Antibody Fv variants against PTS sugar transporter subunit IIB

Target, PTS sugar transporter subunit IIB from Actinomycetes (possibly one domain): MKILTVCGMGIGTSILLKMNTEKALKALGASADVEASDIGSARGAARTVDIVLISHDLAEQLGDVPAKVIEIQNFLSVDEISQKLAPEV

Starting Fv, heavy chain (HC) and light chain (LC): VH: EVQLVQSGAEVKKPGESLKISCKGSGYDSDYYLIGWVRQMPGKGLEWMGIIHPPMSDIRYSPSFQGQVTISADKSITTAYLQWSSLKASDTAMYYCARLIIGLKSYLEYWGQGTLVTVSS VL: DIVMTQTPLSSPVTLGQPASISCRSSQSLLSSDGSNGLSWLQQRPGQPPRLLIYKVSNRFSGVPDRFSGSGAGTDFTLKISRVEAEDVGVYYCMQTKNDSATFGGGTKVEIK

Predicted starting complex, target first:
Amino acid sequence: MKILTVCGMGIGTSILLKMNTEKALKALGASADVEASDIGSARGAARTVDIVLISHDLAEQLGDVPAKVIEIQNFLSVDEISQKLAPEV
Amino acid sequence: EVQLVQSGAEVKKPGESLKISCKGSGYDSDYYLIGWVRQMPGKGLEWMGIIHPPMSDIRYSPSFQGQVTISADKSITTAYLQWSSLKASDTAMYYCARLIIGLKSYLEYWGQGTLVTVSS
Amino acid sequence: DIVMTQTPLSSPVTLGQPASISCRSSQSLLSSDGSNGLSWLQQRPGQPPRLLIYKVSNRFSGVPDRFSGSGAGTDFTLKISRVEAEDVGVYYCMQTKNDSATFGGGTKVEIK
């Protein structure tokens, strides 16, 4: 399973969404390859992943992609990420 | 209180390797990033890249990708900047800076700088 | 990459008079949350840079209120209402919208 994390709130925020996604996966007892991306690269990268976790404010800019898109309202909330990933893992 | 303490000045010859350090203190979470900035003599600031030390995730500026190695040792809260083969054009002041994630600011704490001089 | 252009390159100012520094970006710095990713740094002679202003107009802790920032989109301004001797140095704008920051070329403020 491959997950792409996308956040455009500033320098390095996609990396922090990745960190919180990995914390959520550990709490769920699940395993996945998680990679961070900026919004400009995300549509292309989304073609090779199963799930895109994207900050709510960027979801429209992503457009249509073949992966499942999960919107995250608060990228700092491990609890929100866990709840939204649980059905998929 | 956050502090960033960099390793001391270096005088090197072309072709030599070098690893300089930026040791942080006062951290109480994994929600931070360390950036590296170059300032050549008499010139402005240049972004080199950023690392998340707890996860070792790195983003290089395109101009510096493949030119330097950024790394970290999370157990001692230290980030590193490394060259495998120094050039005279690497002569510069190198700063580390810390970004605390939140709504407030970017690059809000700076190290004192490490002067690297590369000459024959 | 987003190119940051600063003017002027040098700003000699009489003590107690205002200074104004302009920064223009090659692309809009407006993010989808309505904020602009633009910061101002000060570098005094022989010192590391320090943060003055973030997100256009927010003064960082300990920064005197004579420093103010304004602007949006592609055009931004740092103002010093009354220049003091300690304000001598080089000022940089920095975009923080993307994962890779870029700096303006710098503006030297000096007392004439």

The site centred on the target's G8 to G12 loop and the following helix, which presented nonpolar I15, L16 and M19 alongside K18, N20, E22 and K23. Around these lay target strand residues E35 and A36, the N74 to L76 loop, and S55, D57 and L58. Binder residues are marked HC or LC and numbered sequentially along each chain, not by an antibody scheme.

The effect of each edit was inferred from predictions, so structures and outcomes alike were computed, not measured. Each design was made from, and compared with, the parent sequence, meaning the best one up to that point.

Assessed LC S31->L, in CDR-L1; the design was predicted to outperform the parent sequence by a wide margin. Serine had only grazed target G8, whereas leucine packed against target M9, plausibly giving that methionine a nonpolar partner. Neighbouring LC S32 traded its packing on target D57 for packing and hydrogen bonds with target G8, while HC Y106 lost contacts with target M9 and G10. The edit was carried forward.

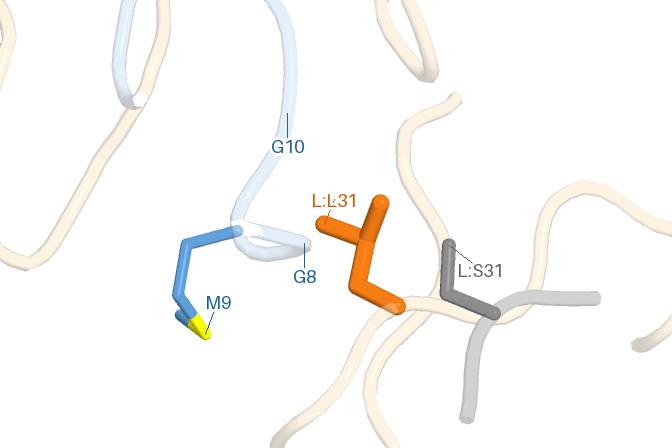
LC S31->L beside target G8, M9 and G10, with the old side chain gray, the new one orange and target residues blue. Throughout, dashed lines are the polar contacts of just the one model drawn; some don't hold up in repeat predictions, and the text doesn't count them.

Next to the parent sequence, the design with HC L33->E and HC G102->N was predicted to bind worse. In CDR-H1, leucine had rested on target G12, which glutamate scarcely reached. In CDR-H3, asparagine brushed target T13 where glycine had brushed F75 and L76. HC D30, Y31 and D57 also lost some packing. A carboxylate may suit the surface near target G12 and I15 poorly, but neither edit was tested alone.

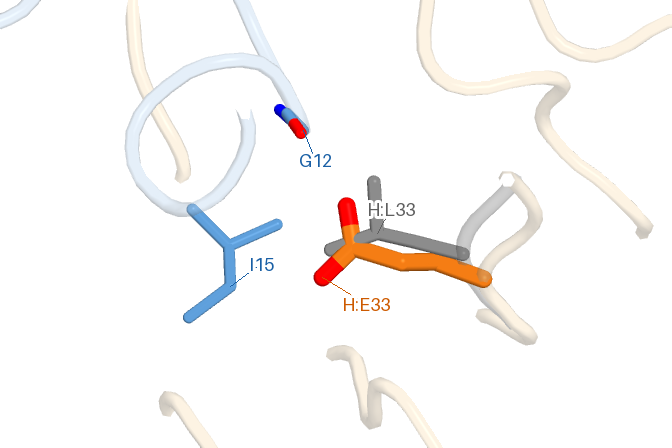
HC L33->E beside target G12 and I15.

Had HC D30->M and LC D99->V been adopted, the expected hold on the target would have been far weaker. HC D30 had lain against target M19, and LC D99, in CDR-L3, had hydrogen-bonded to the backbone of target G12. A valine side chain cannot make that bond, which may have mattered, but the complex was too uncertain for new contacts to be read.

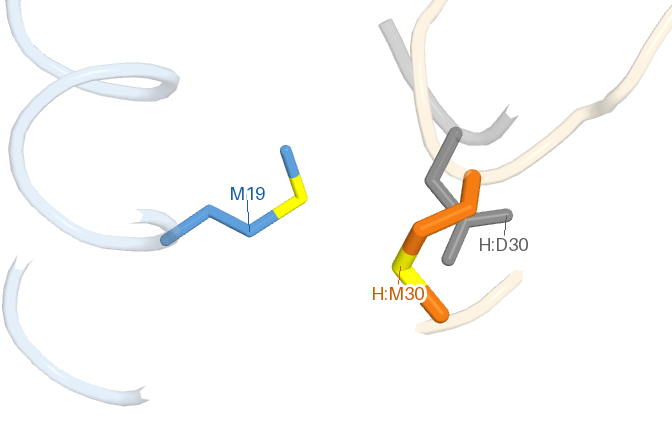
HC D30->M near target M19, with the variant laid onto the parent's pose.

Per the model, HC E108->L probably boosted affinity for the target. Neither residue made steady target contact from this CDR-H3 position. Elsewhere, HC L103 began packing against target N74 and F75, and HC D57 came near the like-charged target E35. The benefit may have come through the shape of the loop, though the contacts did not establish a cause. The edit was kept.

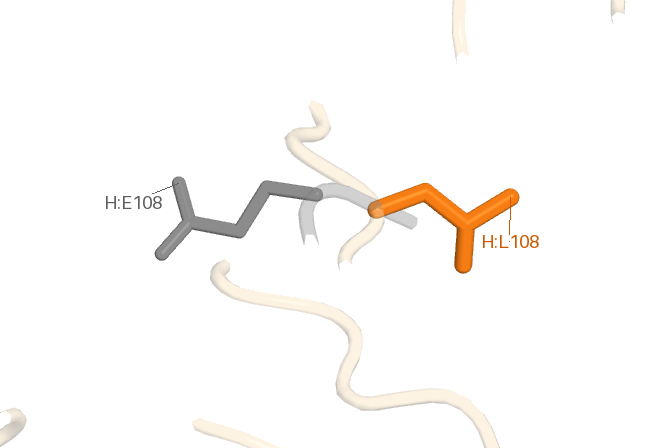
HC E108->L, with no target residue close enough to be drawn.

The design with HC Y31->V and HC Y106->H was expected to show binding on par with the parent sequence. HC Y31 had covered target L16, M19, N20 and L76 and hydrogen-bonded to N20, while the smaller valine only skimmed L16 and M19. Histidine at HC 106 kept tyrosine's hydrogen bond to the target M9 backbone but lost its contacts with G10 and T13. New contacts, including a salt bridge from HC D30 to target K23, may have compensated. Neither edit was kept.

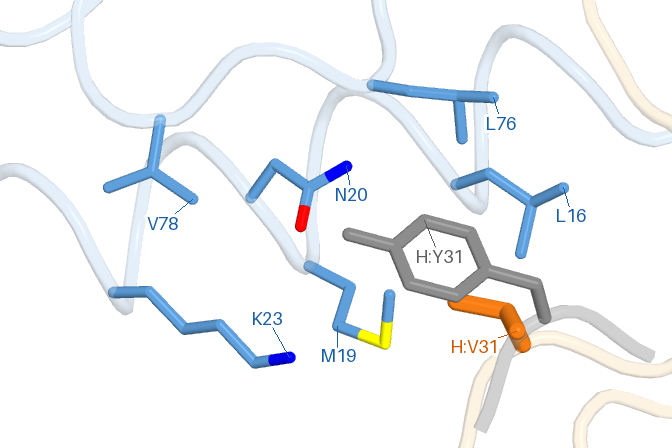
HC Y31->V among target L16, M19, N20, K23, L76 and V78.

For HC D30->E, predicted affinity stayed level with the parent sequence. The longer acid still lay against target M19 and also formed a salt bridge with target K23. Such bridges often gain little when they compete with water, which may have applied here. Aspartate was retained.

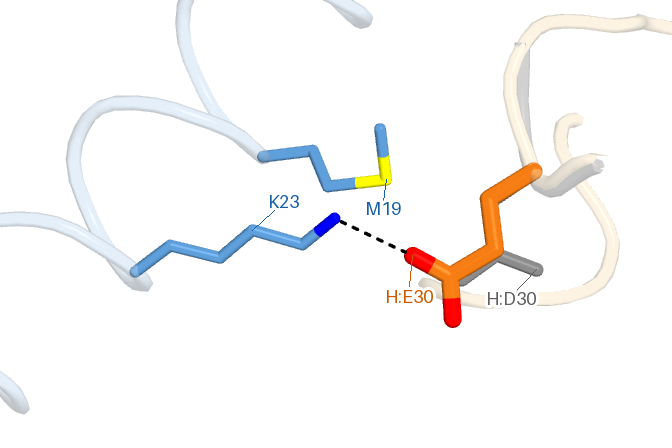
HC D30->E beside target M19 and K23.

Assessed HC R59->V with LC D33->I; the design was predicted to underperform the parent sequence. From CDR-H2, arginine had packed against target I15 and donated a hydrogen bond to the A36 backbone. Valine lacked both the donor and the reach, hardly meeting I15. Isoleucine at LC 33 contacted target M9 as aspartate had, while HC Y106 lost its bonds to the target M9 and G10 backbone. The missing hydrogen bonds were a plausible cost, though the edits were not separated.

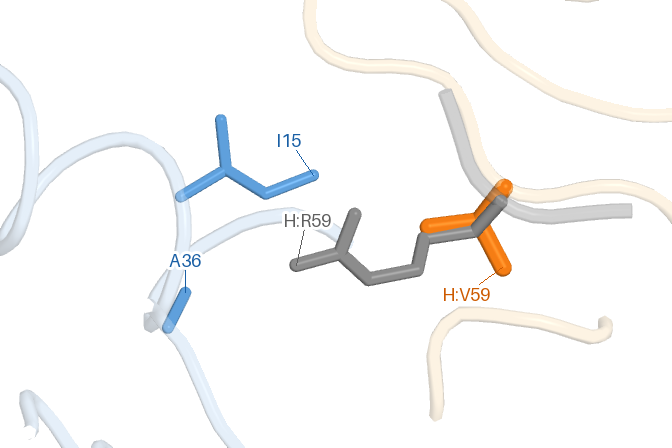
HC R59->V beside target I15 and A36.

Next to the parent sequence, the design with HC Y31->E and HC D57->Y was predicted to bind far worse. Glutamate gave up tyrosine's broad packing and its bond to target N20, leaving a charge by nonpolar L16, M19 and L76. Tyrosine at HC 57 kept contact with target I15 but lost the K18 salt bridge, and HC R59 let go of target A36. Since an earlier design had tolerated losing the HC Y31 ring, the new charge or the lost polar contacts seemed likelier causes.

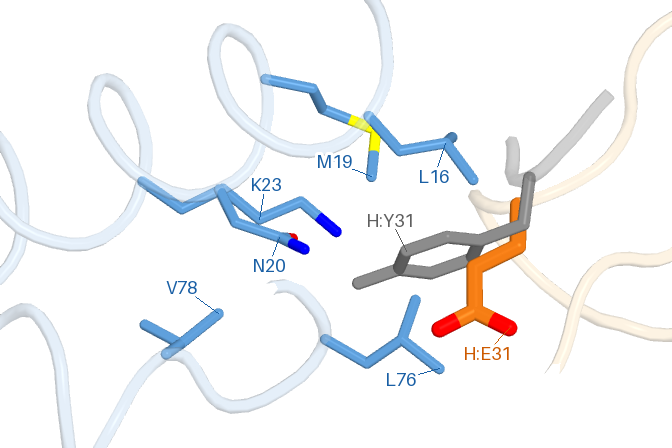
HC Y31->E among target L16, M19, N20, K23, L76 and V78.

With HC M55->T and LC N98->T, the target was expected to be held more tightly. In CDR-H2, methionine had touched target M19 and E22, while the compact threonine met only M19. In CDR-L3, old and new residues alike just grazed target I11. These contacts did not explain the gain or show which edit supplied it. Both were carried forward.

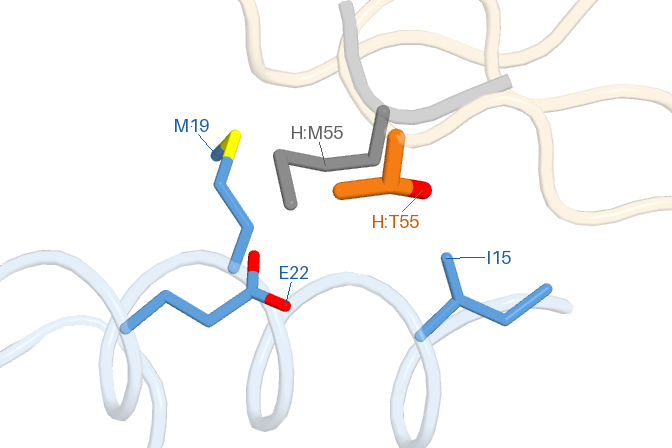
HC M55->T beside target I15, M19 and E22.

Per the model, HC L33->W with LC S32->H probably lowered affinity sharply. Tryptophan kept leucine's contact with target G12, adding a hydrogen bond to its backbone and packing against I15. Histidine lay against target G8 and L58 but lost serine's hydrogen bonds to target G8, S55 and D57. The bond from HC R59 to target A36 also went. Either larger ring may have crowded a close fit, despite the added contacts.

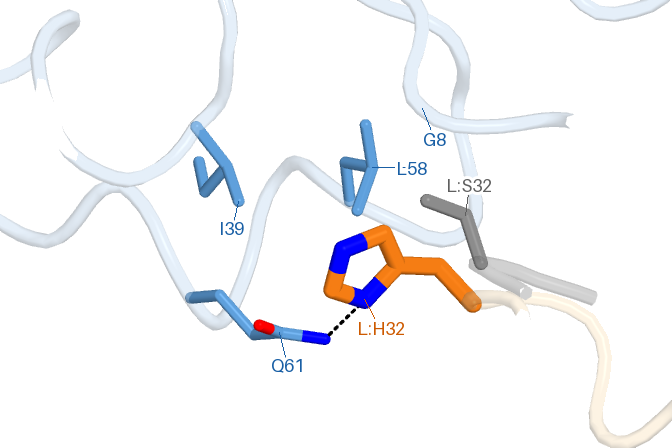
LC S32->H near target G8, I39, L58 and Q61, with the old binder laid onto the new pose.

The HC L103->N design was expected to bind about as well as the parent sequence. This CDR-H3 leucine had covered target N74, F75 and L76, while asparagine retained only L76. The wider nonpolar contact apparently contributed little. The parent sequence stood.

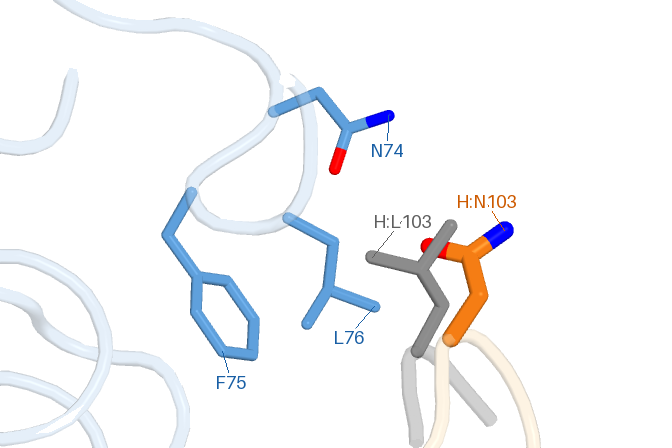
HC L103->N beside target N74, F75 and L76.

For HC D30->F with HC T55->D, predicted affinity fell steeply relative to the parent sequence. Both positions lost their packing against target M19. Phenylalanine found no steady partner, and the new aspartate sat close to target E22. Repulsion between these acids was a plausible contributor, although phenylalanine's share was unknown.

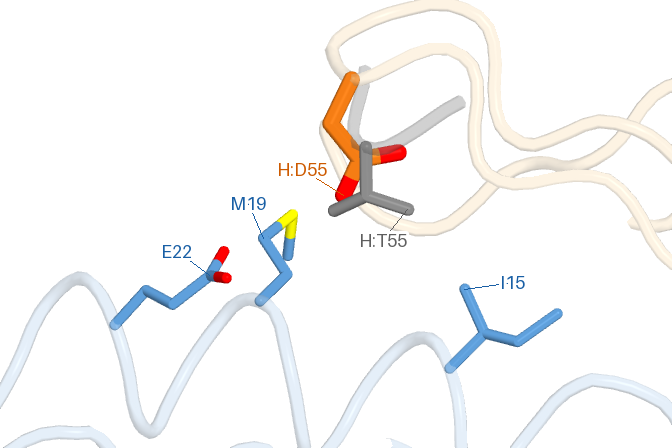
HC T55->D beside target I15, M19 and E22.

Assessed HC L99->V; the design was predicted to perform like the parent sequence. The shorter CDR-H3 side chain largely withdrew from target I11, but HC L33 gained contact with that residue, perhaps preserving its nonpolar surroundings. The edit was not kept.

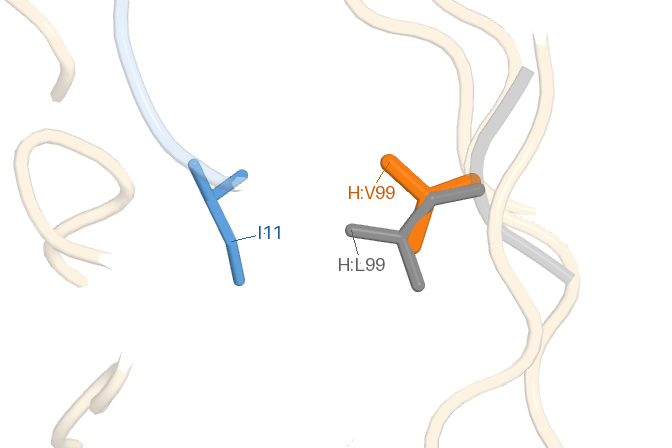
HC L99->V beside target I11.

Next to the parent sequence, the HC L103->H design was predicted to bind about equally well. Histidine lost leucine's contacts with target N74 and F75 and only brushed L76. As with asparagine, this suggested that little depended on the packing here. Leucine stayed.

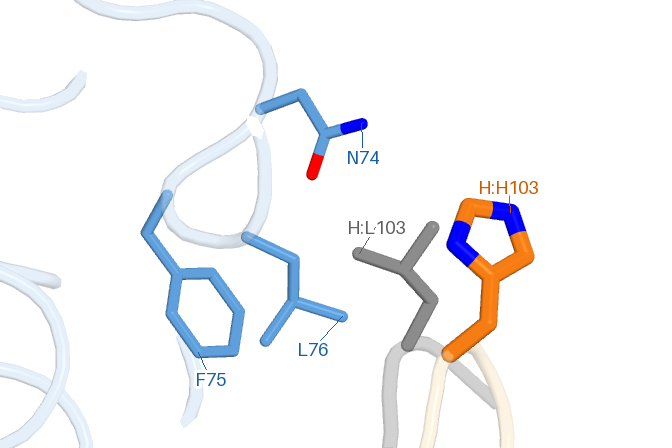
HC L103->H beside target N74, F75 and L76.

Had HC Y32->F been adopted, the expected hold on the target would have been about equally tight. Both CDR-H1 rings made only glancing contact with target L16, so the hydroxyl appeared to do little at the interface. The parent sequence was unchanged.

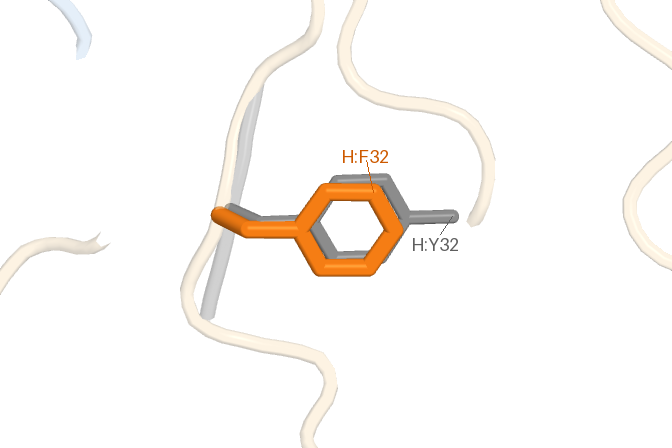
HC Y32->F, with no target residue close enough to be drawn.

Per the model, HC D57->E with LC K97->I probably lowered affinity. Glutamate kept the packing against target I15 and K18 and the K18 salt bridge, and no longer sat near E35. In CDR-L3, isoleucine skimmed target G10 and I11 as lysine had. These local contacts offered no explanation, but hydrogen bonds lost elsewhere, from HC Y106 to target M9 and from LC S32 to target D57, may have contributed.

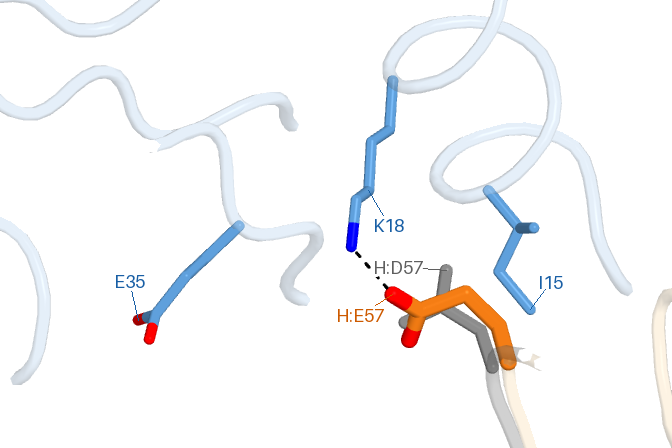
HC D57->E beside target I15, K18 and E35.

The design with HC R59->L and LC K97->M was expected to show much weaker binding than the parent sequence. Leucine preserved contact with target I15 but could not hydrogen-bond to the A36 backbone. Methionine, like lysine, hardly met target G10 and I11. Both designs that removed HC R59 had lost ground, suggesting that its hydrogen bond mattered, although each carried a second edit.

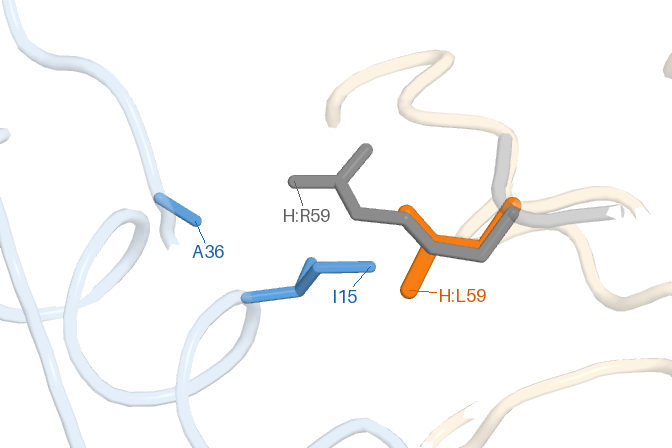
HC R59->L beside target I15 and A36.

For HC G102->H with LC S32->F, computed affinity fell far below that of the parent sequence. The binder took a different pose. Phenylalanine lost serine's bonds to target G8, S55 and D57 and lay instead against target K2, L4, D33, E35, A45 and V49. Histidine grazed target M9 to I11, whereas glycine had been near F75 and L76. The original pose may have lacked room for one or both rings.

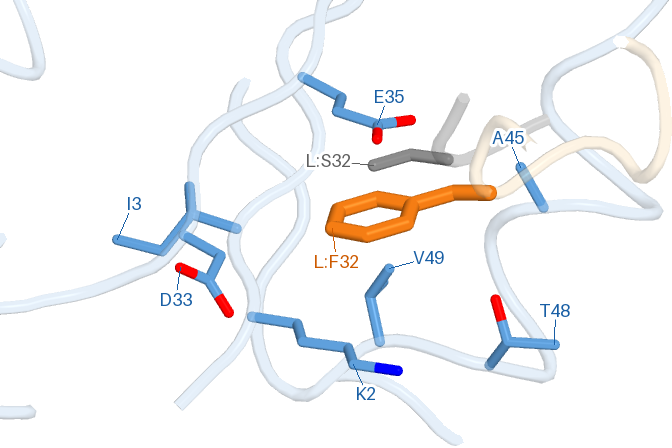
LC S32->F near target K2, D33, E35, A45, T48 and V49, with the old binder laid onto the new pose.

The best design overall carried LC S31->L, HC E108->L, HC M55->T and LC N98->T. It was predicted to bind far better than the start, with a confidently modelled interface.

Final sequence: VH: EVQLVQSGAEVKKPGESLKISCKGSGYDSDYYLIGWVRQMPGKGLEWMGIIHPPTSDIRYSPSFQGQVTISADKSITTAYLQWSSLKASDTAMYYCARLIIGLKSYLLYWGQGTLVTVSS VL: DIVMTQTPLSSPVTLGQPASISCRSSQSLLLSDGSNGLSWLQQRPGQPPRLLIYKVSNRFSGVPDRFSGSGAGTDFTLKISRVEAEDVGVYYCMQTKTDSATFGGGTKVEIK

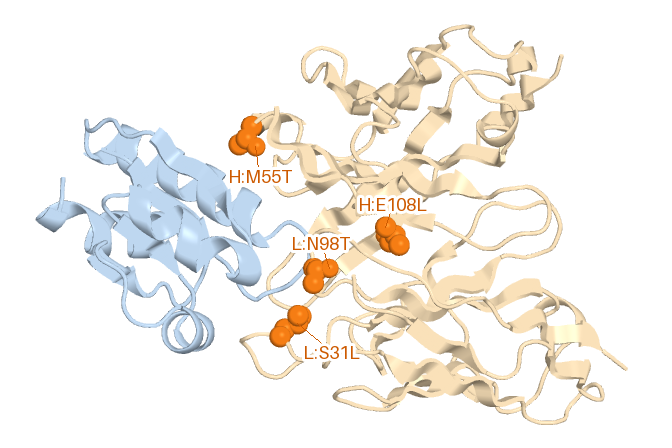
The whole final complex, with the target pale blue, the binder pale orange and side chains that differ from the start as orange spheres.

The predictions favored a binder that covered the nonpolar side chains of the target's G8 to G12 loop while hydrogen-bonding to its backbone. Leucine at LC 31, against target M9, was the best-supported choice. HC W47, I50 and L99 and LC T96 surrounded target I11, and HC L33 rested on G12. Small, polar LC S32 supplied hydrogen bonds to the loop, as did LC T96, LC D99 and HC Y106.

Along the helix and strand, the favored design had aspartate at HC 57 for target K18, arginine at HC 59 for target I15 and A36, and uncharged residues at HC 31 and 55, flanking target M19 together with HC H52. Leucine was preferred to glutamate at HC 108 despite making no steady contact. HC 32, 99 and 103 tolerated the replacements tried, and a salt bridge to target K23 brought no evident gain.

The predictions disfavored rings at LC 32, acid or bulk at HC 33, acids at HC 31 and 55, large nonpolar residues at HC 30, and replacement of HC D57, HC R59, HC G102, LC K97 or LC D99. All of these cautions came from paired edits, so each remained an inference about the individual position.